Engineer: What surface of the target does the binder cover?

Analyst: A largely hydrophobic patch on a universal stress protein from Bacteroidota, made of an exposed strand edge and the helices beside it. Structures and outcomes here are all computed, and none has been checked by experiment.

Engineer: The target sequence is: MQNILVAVAKESSAQTLVEHAARFAAAFGAKLWLIHIAPPDPDFVGFDVGPQSVRDQEAAEMREEHRFVQTFARQLTARDIKAEGLLIQGAMVETLLEEAQKLACEMIVVGSHQHSTLANLFSESTSSSLFRKSKIPLLVVPLEDA

The starting binder is: DESFRLRSSKEAFKRFVKRNPHLLKAERKDGRLVLTPESKTGFKYRFIVKDEGDYVTVDIYDLSED

Predicted starting complex, target first:
Amino acid sequence: MQNILVAVAKESSAQTLVEHAARFAAAFGAKLWLIHIAPPDPDFVGFDVGPQSVRDQEAAEMREEHRFVQTFARQLTARDIKAEGLLIQGAMVETLLEEAQKLACEMIVVGSHQHSTLANLFSESTSSSLFRKSKIPLLVVPLEDA
Amino acid sequence: DESFRLRSSKEAFKRFVKRNPHLLKAERKDGRLVLTPESKTGFKYRFIVKDEGDYVTVDIYDLSED
Repeated sequence: MQNILVAVAKESSAQTLVEHAARFAAAFGAKLWLIHIAPPDPDFVGFDVGPQSVRDQEAAEMREEHRFVQTFARQLTARDIKAEGLLIQGAMVETLLEEAQKLACEMIVVGSHQHSTLANLFSESTSSSLFRKSKIPLLVVPLEDA
Repeated sequence: DESFRLRSSKEAFKRFVKRNPHLLKAERKDGRLVLTPESKTGFKYRFIVKDEGDYVTVDIYDLSED
């Protein structure tokens, strides 16, 4: 196994997800692609439609999200685990599947919050859609709620 | 004491196993397929494969906890 895609969200449990993915990648000698997917920009047609203060805040949030995933990649690289951090705009499931194919990934790693029966049913909505459409296995890591 | 769960279509899982023959030692135990990947870093996992009909689930146990 050469490439593993890891869907990372900006949340406190991201450290747990990344650590489990890293141990798994080390077992296979694989590279981790840590991807965070941001929603598409709502208005490329009109360029800068909102107030300047709103645009500045959105740009700052995007930089912070990119830095968040890159920090994990740098920490893993410092421990001799091959990793890269990516921020990509797009629809969640479609973008994950496209990047997994582009990068020749053999597995997608996602997190799941499983503290109750109802939470399990509802917290898996993205994972369920990804599972139905994915041509490669999904590794589902149980995460604790914050 | 923690386990991971892999979910896959049968076709996707067969391709995964076929593409990783040197990392997986296969045996049958209690009617299930057990895979034991060999790790270059000394981490060990046990994959217990369950056929769910339309898909497979794989319980992954970290044996490095000893």

The opening trial makes two substitutions, A12R and N20D. What do those binder residues touch?

Analyst: A12, on the binder's helix, rests against target K135 and I136, while loop residue N20 hydrogen-bonds to the backbone of target M1. The variant is inferior by the score and has no reliable placement. Arginine may crowd the site, or aspartate may lack a needed hydrogen-bond donor.

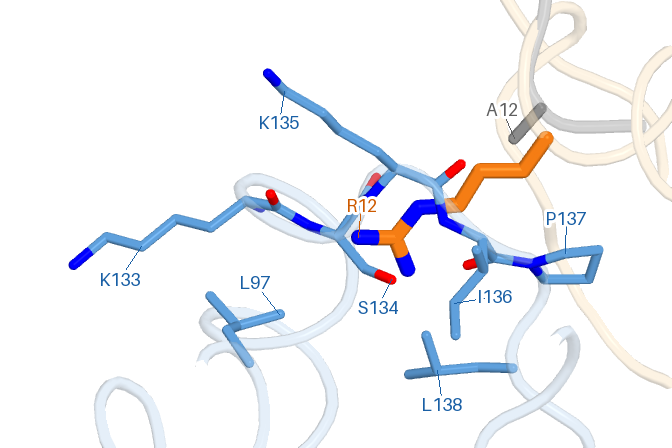
A12R near target K135 and I136, overlaid on the earlier pose, with the old side chain gray, the new one orange and target residues blue. Here and below, any dashes link polar atoms that lie close in one sampled model; the description keeps to bonds found in a majority of the models.

Engineer: What about S3D with T41N?

Analyst: S3, on the first strand, grazes target P142, and loop residue T41 grazes target A26 and A27. Predicted binding is improved, making this the running best. Both new residues remain marginal, while binder F4 gains target V141 and other contacts come and go. The contacts offer no clear explanation.

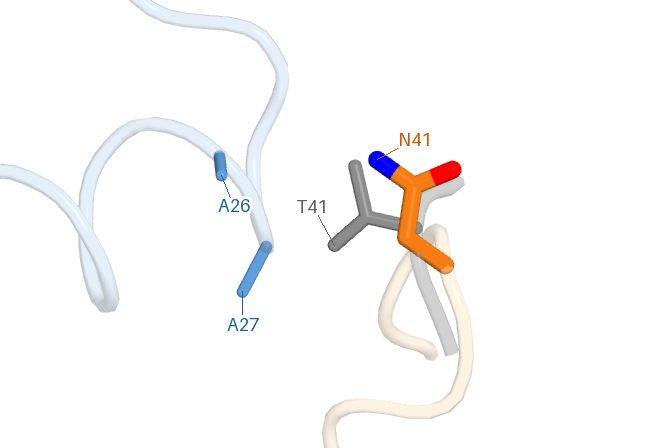
T41N beside target A26 and A27.

Engineer: And L6W with Y45D?

Analyst: Both are strand positions. L6 lies against target P137, and Y45 covers target F24, A27 and F28. This pair is far inferior by the score, with no dependable pose. Tryptophan may be too large, and aspartate would replace a ring with a charge on a hydrophobic surface.

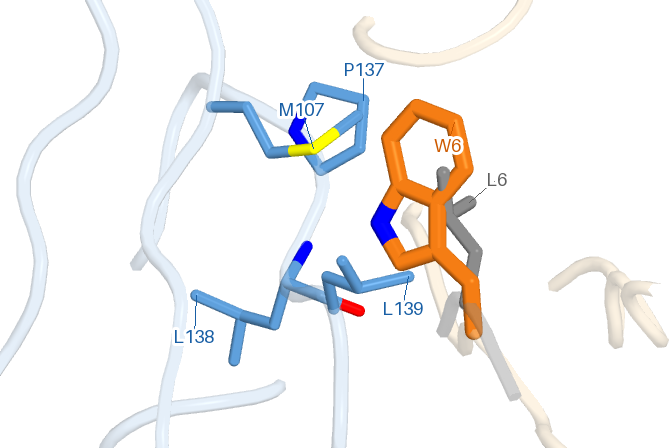
L6W overlaid on the earlier pose, near target M107, P137 and L139.

Engineer: How do S8G and I60L fare?

Analyst: S8, on the first strand, meets target P137; I60, on the fifth, only brushes target F24 and L139. Predicted binding is greatly reduced, and the binder's position becomes uncertain. Glycine may loosen its strand, and leucine favors strands less than isoleucine does.

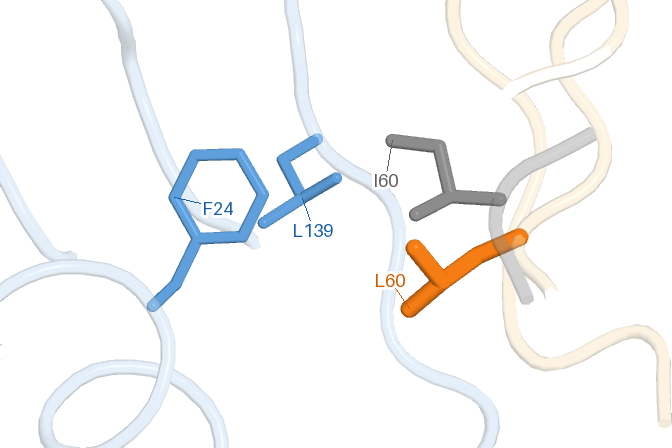
I60L overlaid on the earlier pose, by target F24 and L139.

Engineer: Suppose R5I and R7I go in together.

Analyst: These first-strand arginines pair through their backbones with target V140 and L138, and R7 also touches target F131. The result is superior by the score and becomes the running best. Both backbone bonds persist, I7 adds target L118, and binder Y55 reaches target F122. Isoleucine probably suits both the strand and these nonpolar neighbors, though the credit cannot be divided.

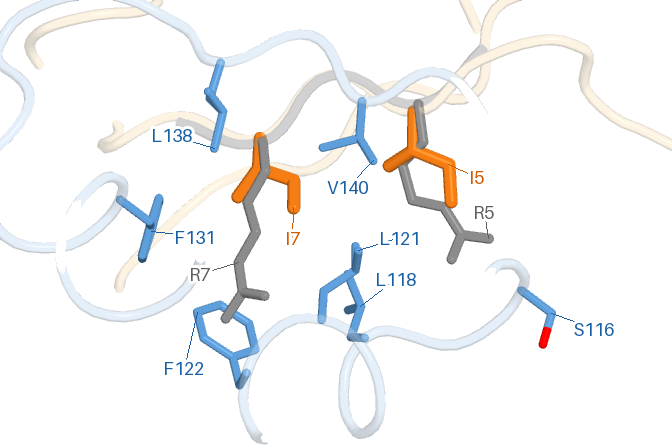
R5I and R7I with target L118, F131, L138 and V140.

Engineer: What happens with L23E and F47E?

Analyst: Binder L23, in a loop, touches target F28, and F47, on the fourth strand, touches target F24 and F28. Predicted binding is reduced. E23 keeps F28 and bonds to the backbone of target M1, but E47 makes no lasting contact, and binder Y45 loses target F24. Carboxylates are probably poor cover for those rings.

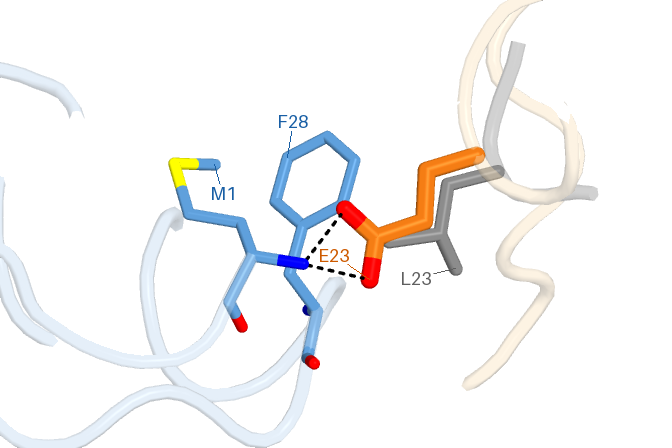
L23E near target M1 and F28.

Engineer: And F4N combined with I60L?

Analyst: F4, on the first strand, nestles among target H20, F24, L139 and V141, while I60 now touches target F24. By the score, this is far inferior. N4 hydrogen-bonds to H20 but gives up F24 and L139, although L60 touches both. Losing the ring is a plausible cause, but I60L, present in an earlier setback too, may contribute.

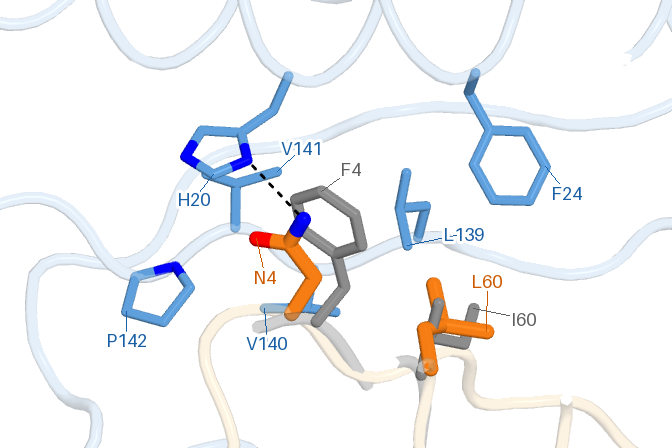
F4N and I60L among target H20, F24, L139 and V141.

Engineer: Where does L6R with R15Q lead?

Analyst: L6 sits on target P137, and helix residue R15 hydrogen-bonds to the backbone of target K135. Predicted binding is sharply reduced, with no trustworthy arrangement. Like tryptophan, arginine may overfill position 6, and the shorter glutamine may miss K135.

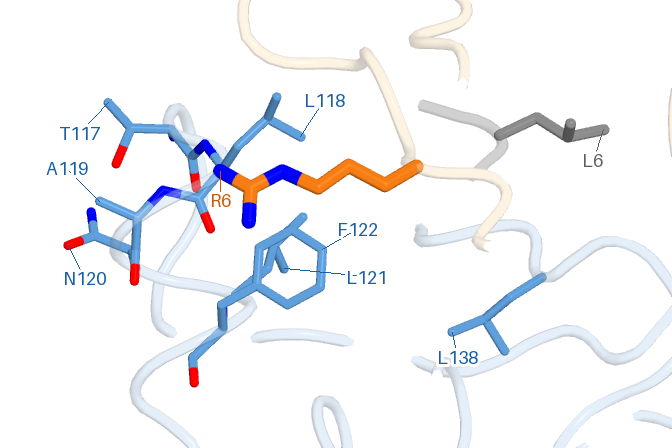
L6R overlaid on the earlier pose, with target L118, L121, F122 and L138.

Engineer: What of K40Q and F43V?

Analyst: Loop residue K40 touches target A27, and F43, on the fourth strand, spans target R23, A26 and A27. Predicted binding is essentially unchanged, so neither is kept. V43 retains only R23, but Q40 forms a backbone bond with A27, and binder S39 and N41 also meet it, perhaps compensating.

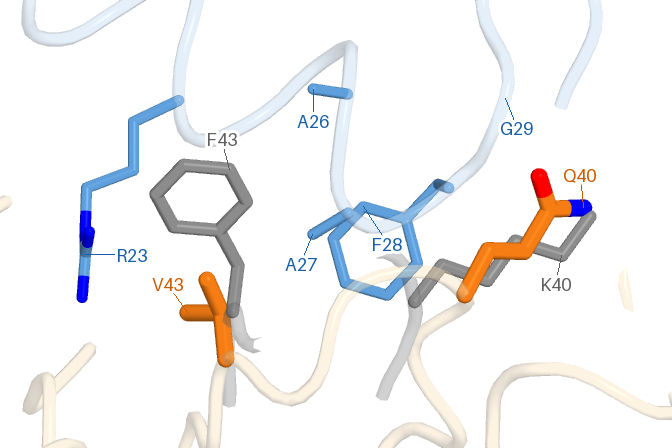
K40Q and F43V beside target R23, A26 and A27.

Engineer: How about S8K with F47K?

Analyst: S8 rests on target P137, and F47 on target F24 and F28. The variant is far inferior by the score, and no convincing pose emerges. Lysine may be too long for position 8, and a charge at 47 again seems ill-suited to the aromatic patch.

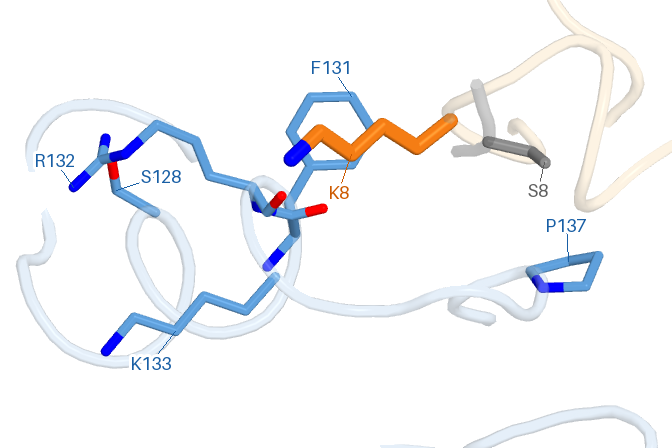
S8K overlaid on the earlier pose, near target F131, R132 and P137.

Engineer: Then Y45F with E65A?

Analyst: Y45 lies on target F24 and A27 and hydrogen-bonds to the F24 backbone; E65, near the binder's end, has no regular contact. Predicted binding is improved, and both substitutions join the running best. F45 keeps the packing without the hydrogen bond, suggesting that the ring is what matters. A65 stays clear of the target, though an indirect effect is possible.

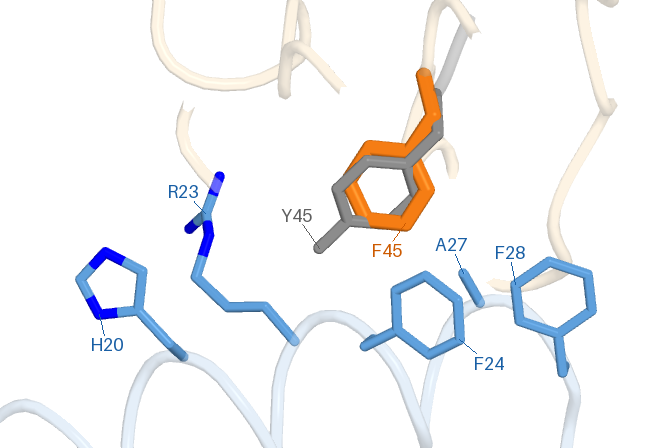
Y45F with target F24, A27 and F28.

Engineer: What do I7M and S8M do?

Analyst: I7 now touches target L121, F122 and F131 while pairing with target L138, and S8 meets target P137. Predicted binding is much reduced. The methionines keep most of those contacts, but binder A12, F16 and N20 lose target I136, M107 and the M1 bond, respectively. Extra bulk at 8 may displace the binder's helix.

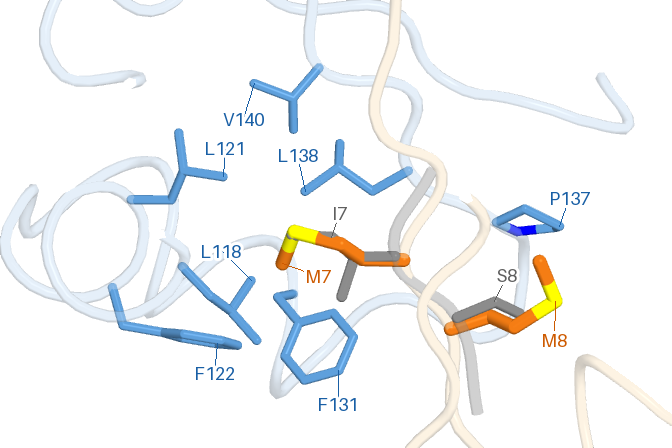
I7M and S8M with target L118, F122, F131 and P137.

Engineer: And R19S with D62R?

Analyst: Helix residue R19 barely reaches target E106, while D62, on the fifth strand, forms a salt bridge with target R23. The design comes out far inferior by the score. S19 remains peripheral, and R62 puts a positive charge beside R23. Repulsion in place of attraction is the likeliest reason.

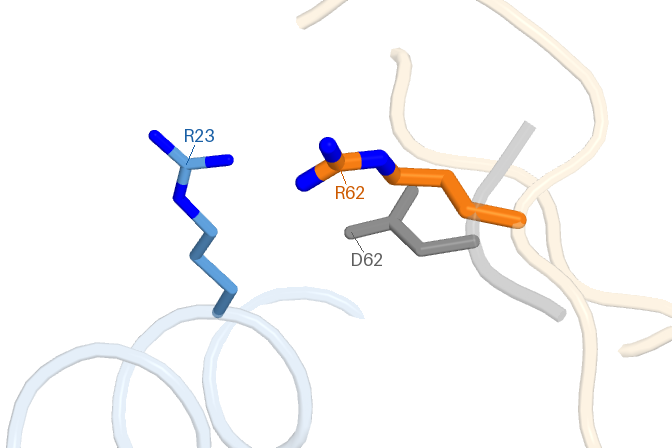
D62R next to target R23.

Engineer: What about S8A with P37V?

Analyst: S8 touches target P137, and P37, on the third strand, has no consistent contact at this stage. This version is superior by the score and takes over as the running best. A8 stays on P137, and V37 reaches target F28. Alanine plausibly fits a tight space without glycine's flexibility, while valine adds hydrophobic cover; either could be responsible.

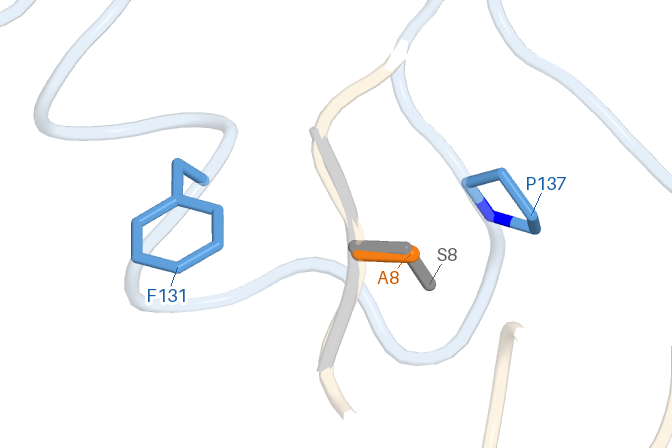
S8A near target F131 and P137.

Engineer: How do S9P and K40P turn out?

Analyst: Both are in loops, with S9 skimming target F131 and K40 now off the target. Predicted binding is about the same, and the running best stands. P9 merely brushes target S134 and I136, and P40 stays away, so these loops seem to tolerate proline without benefiting.

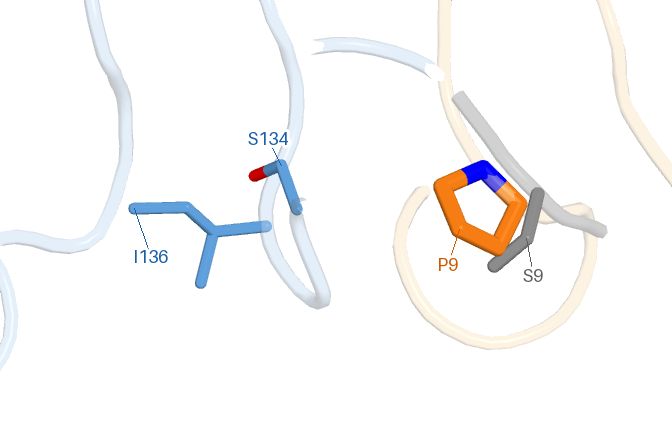
S9P by target S134 and I136.

Engineer: And K25S with F43V?

Analyst: K25, on the second strand, has no stable contact, and F43 covers target R23, A26 and A27. The two designs are roughly level by the score, so the pair is dropped. S25 stays off the target, and V43 keeps only A27. This ring again looks dispensable.

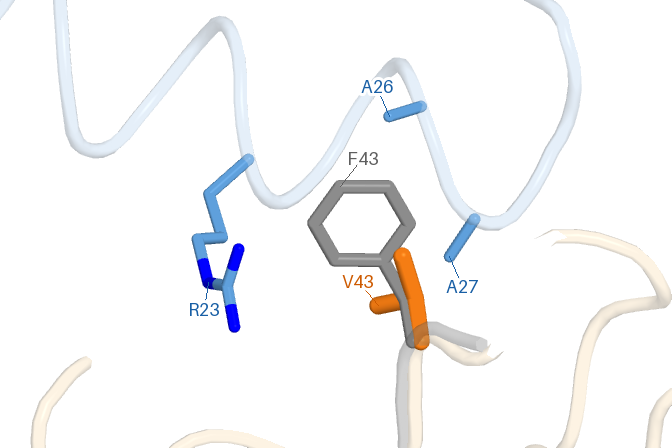
F43V beside target R23, A26 and A27.

Engineer: What comes of H22K with E52K?

Analyst: Both sit in loops; H22 makes no persistent contact, and E52 grazes target L118. Predicted binding is little changed, and neither is kept. K22 stays clear, and K52 leans on L118. Binder D3 gains a salt bridge with target R23 while R19 loses one with target E106, so gains and losses may cancel.

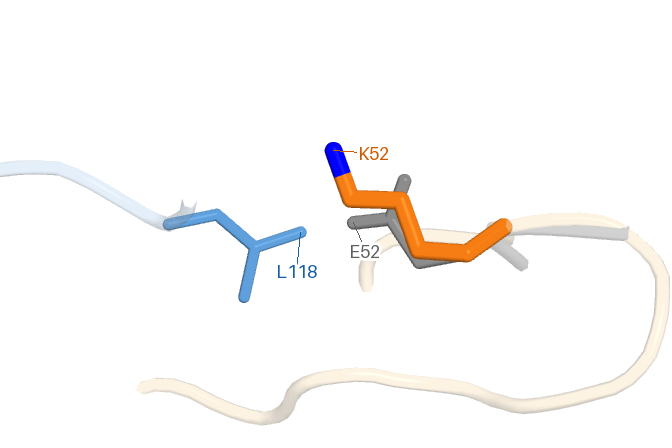
E52K beside target L118.

Engineer: Which design is best overall?

Analyst: The one carrying S3D, R5I, R7I, S8A, P37V, T41N, Y45F and E65A. It is far superior to the start by the score, with a confidently predicted interface.

Its sequence is: DEDFILIASKEAFKRFVKRNPHLLKAERKDGRLVLTVESKNGFKFRFIVKDEGDYVTVDIYDLSAD

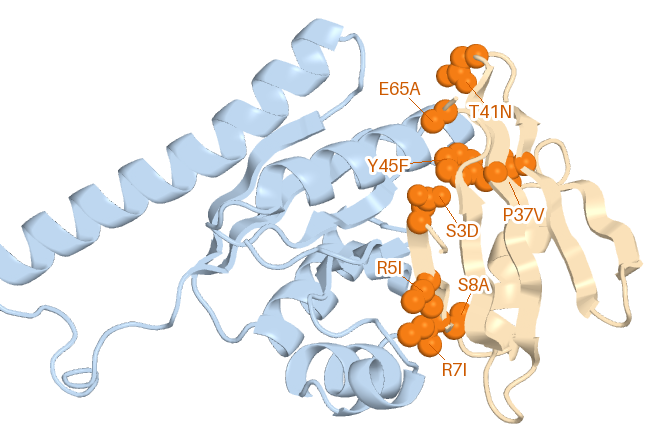
The final complex, with the target pale blue, the binder pale orange and side chains that differ from the start as orange spheres.

Engineer: So what does this target want from a binder?

Analyst: The predictions favor a strand that pairs with target L138 and V140, with isoleucines at binder 5 and 7, the latter against target F122 and F131. Beside target P137, they favor leucine at 6 and alanine at 8 and 12. Target F24, A27 and F28 call for hydrophobic cover, supplied by binder F4, F16, L23, V37, F45 and F47. Around that core, binder D62 pairs with target R23, while R15 and N20 bond to the backbones of target K135 and M1.

The predictions argue against charges at binder 45 and 47, bulk at 6, 8 or 12, glycine at 8, asparagine at 4, leucine at 60 and a positive charge at 62. Binder 9, 22, 25, 40, 43 and 52 appear more forgiving. Since substitutions come in pairs, each single-position preference remains an inference.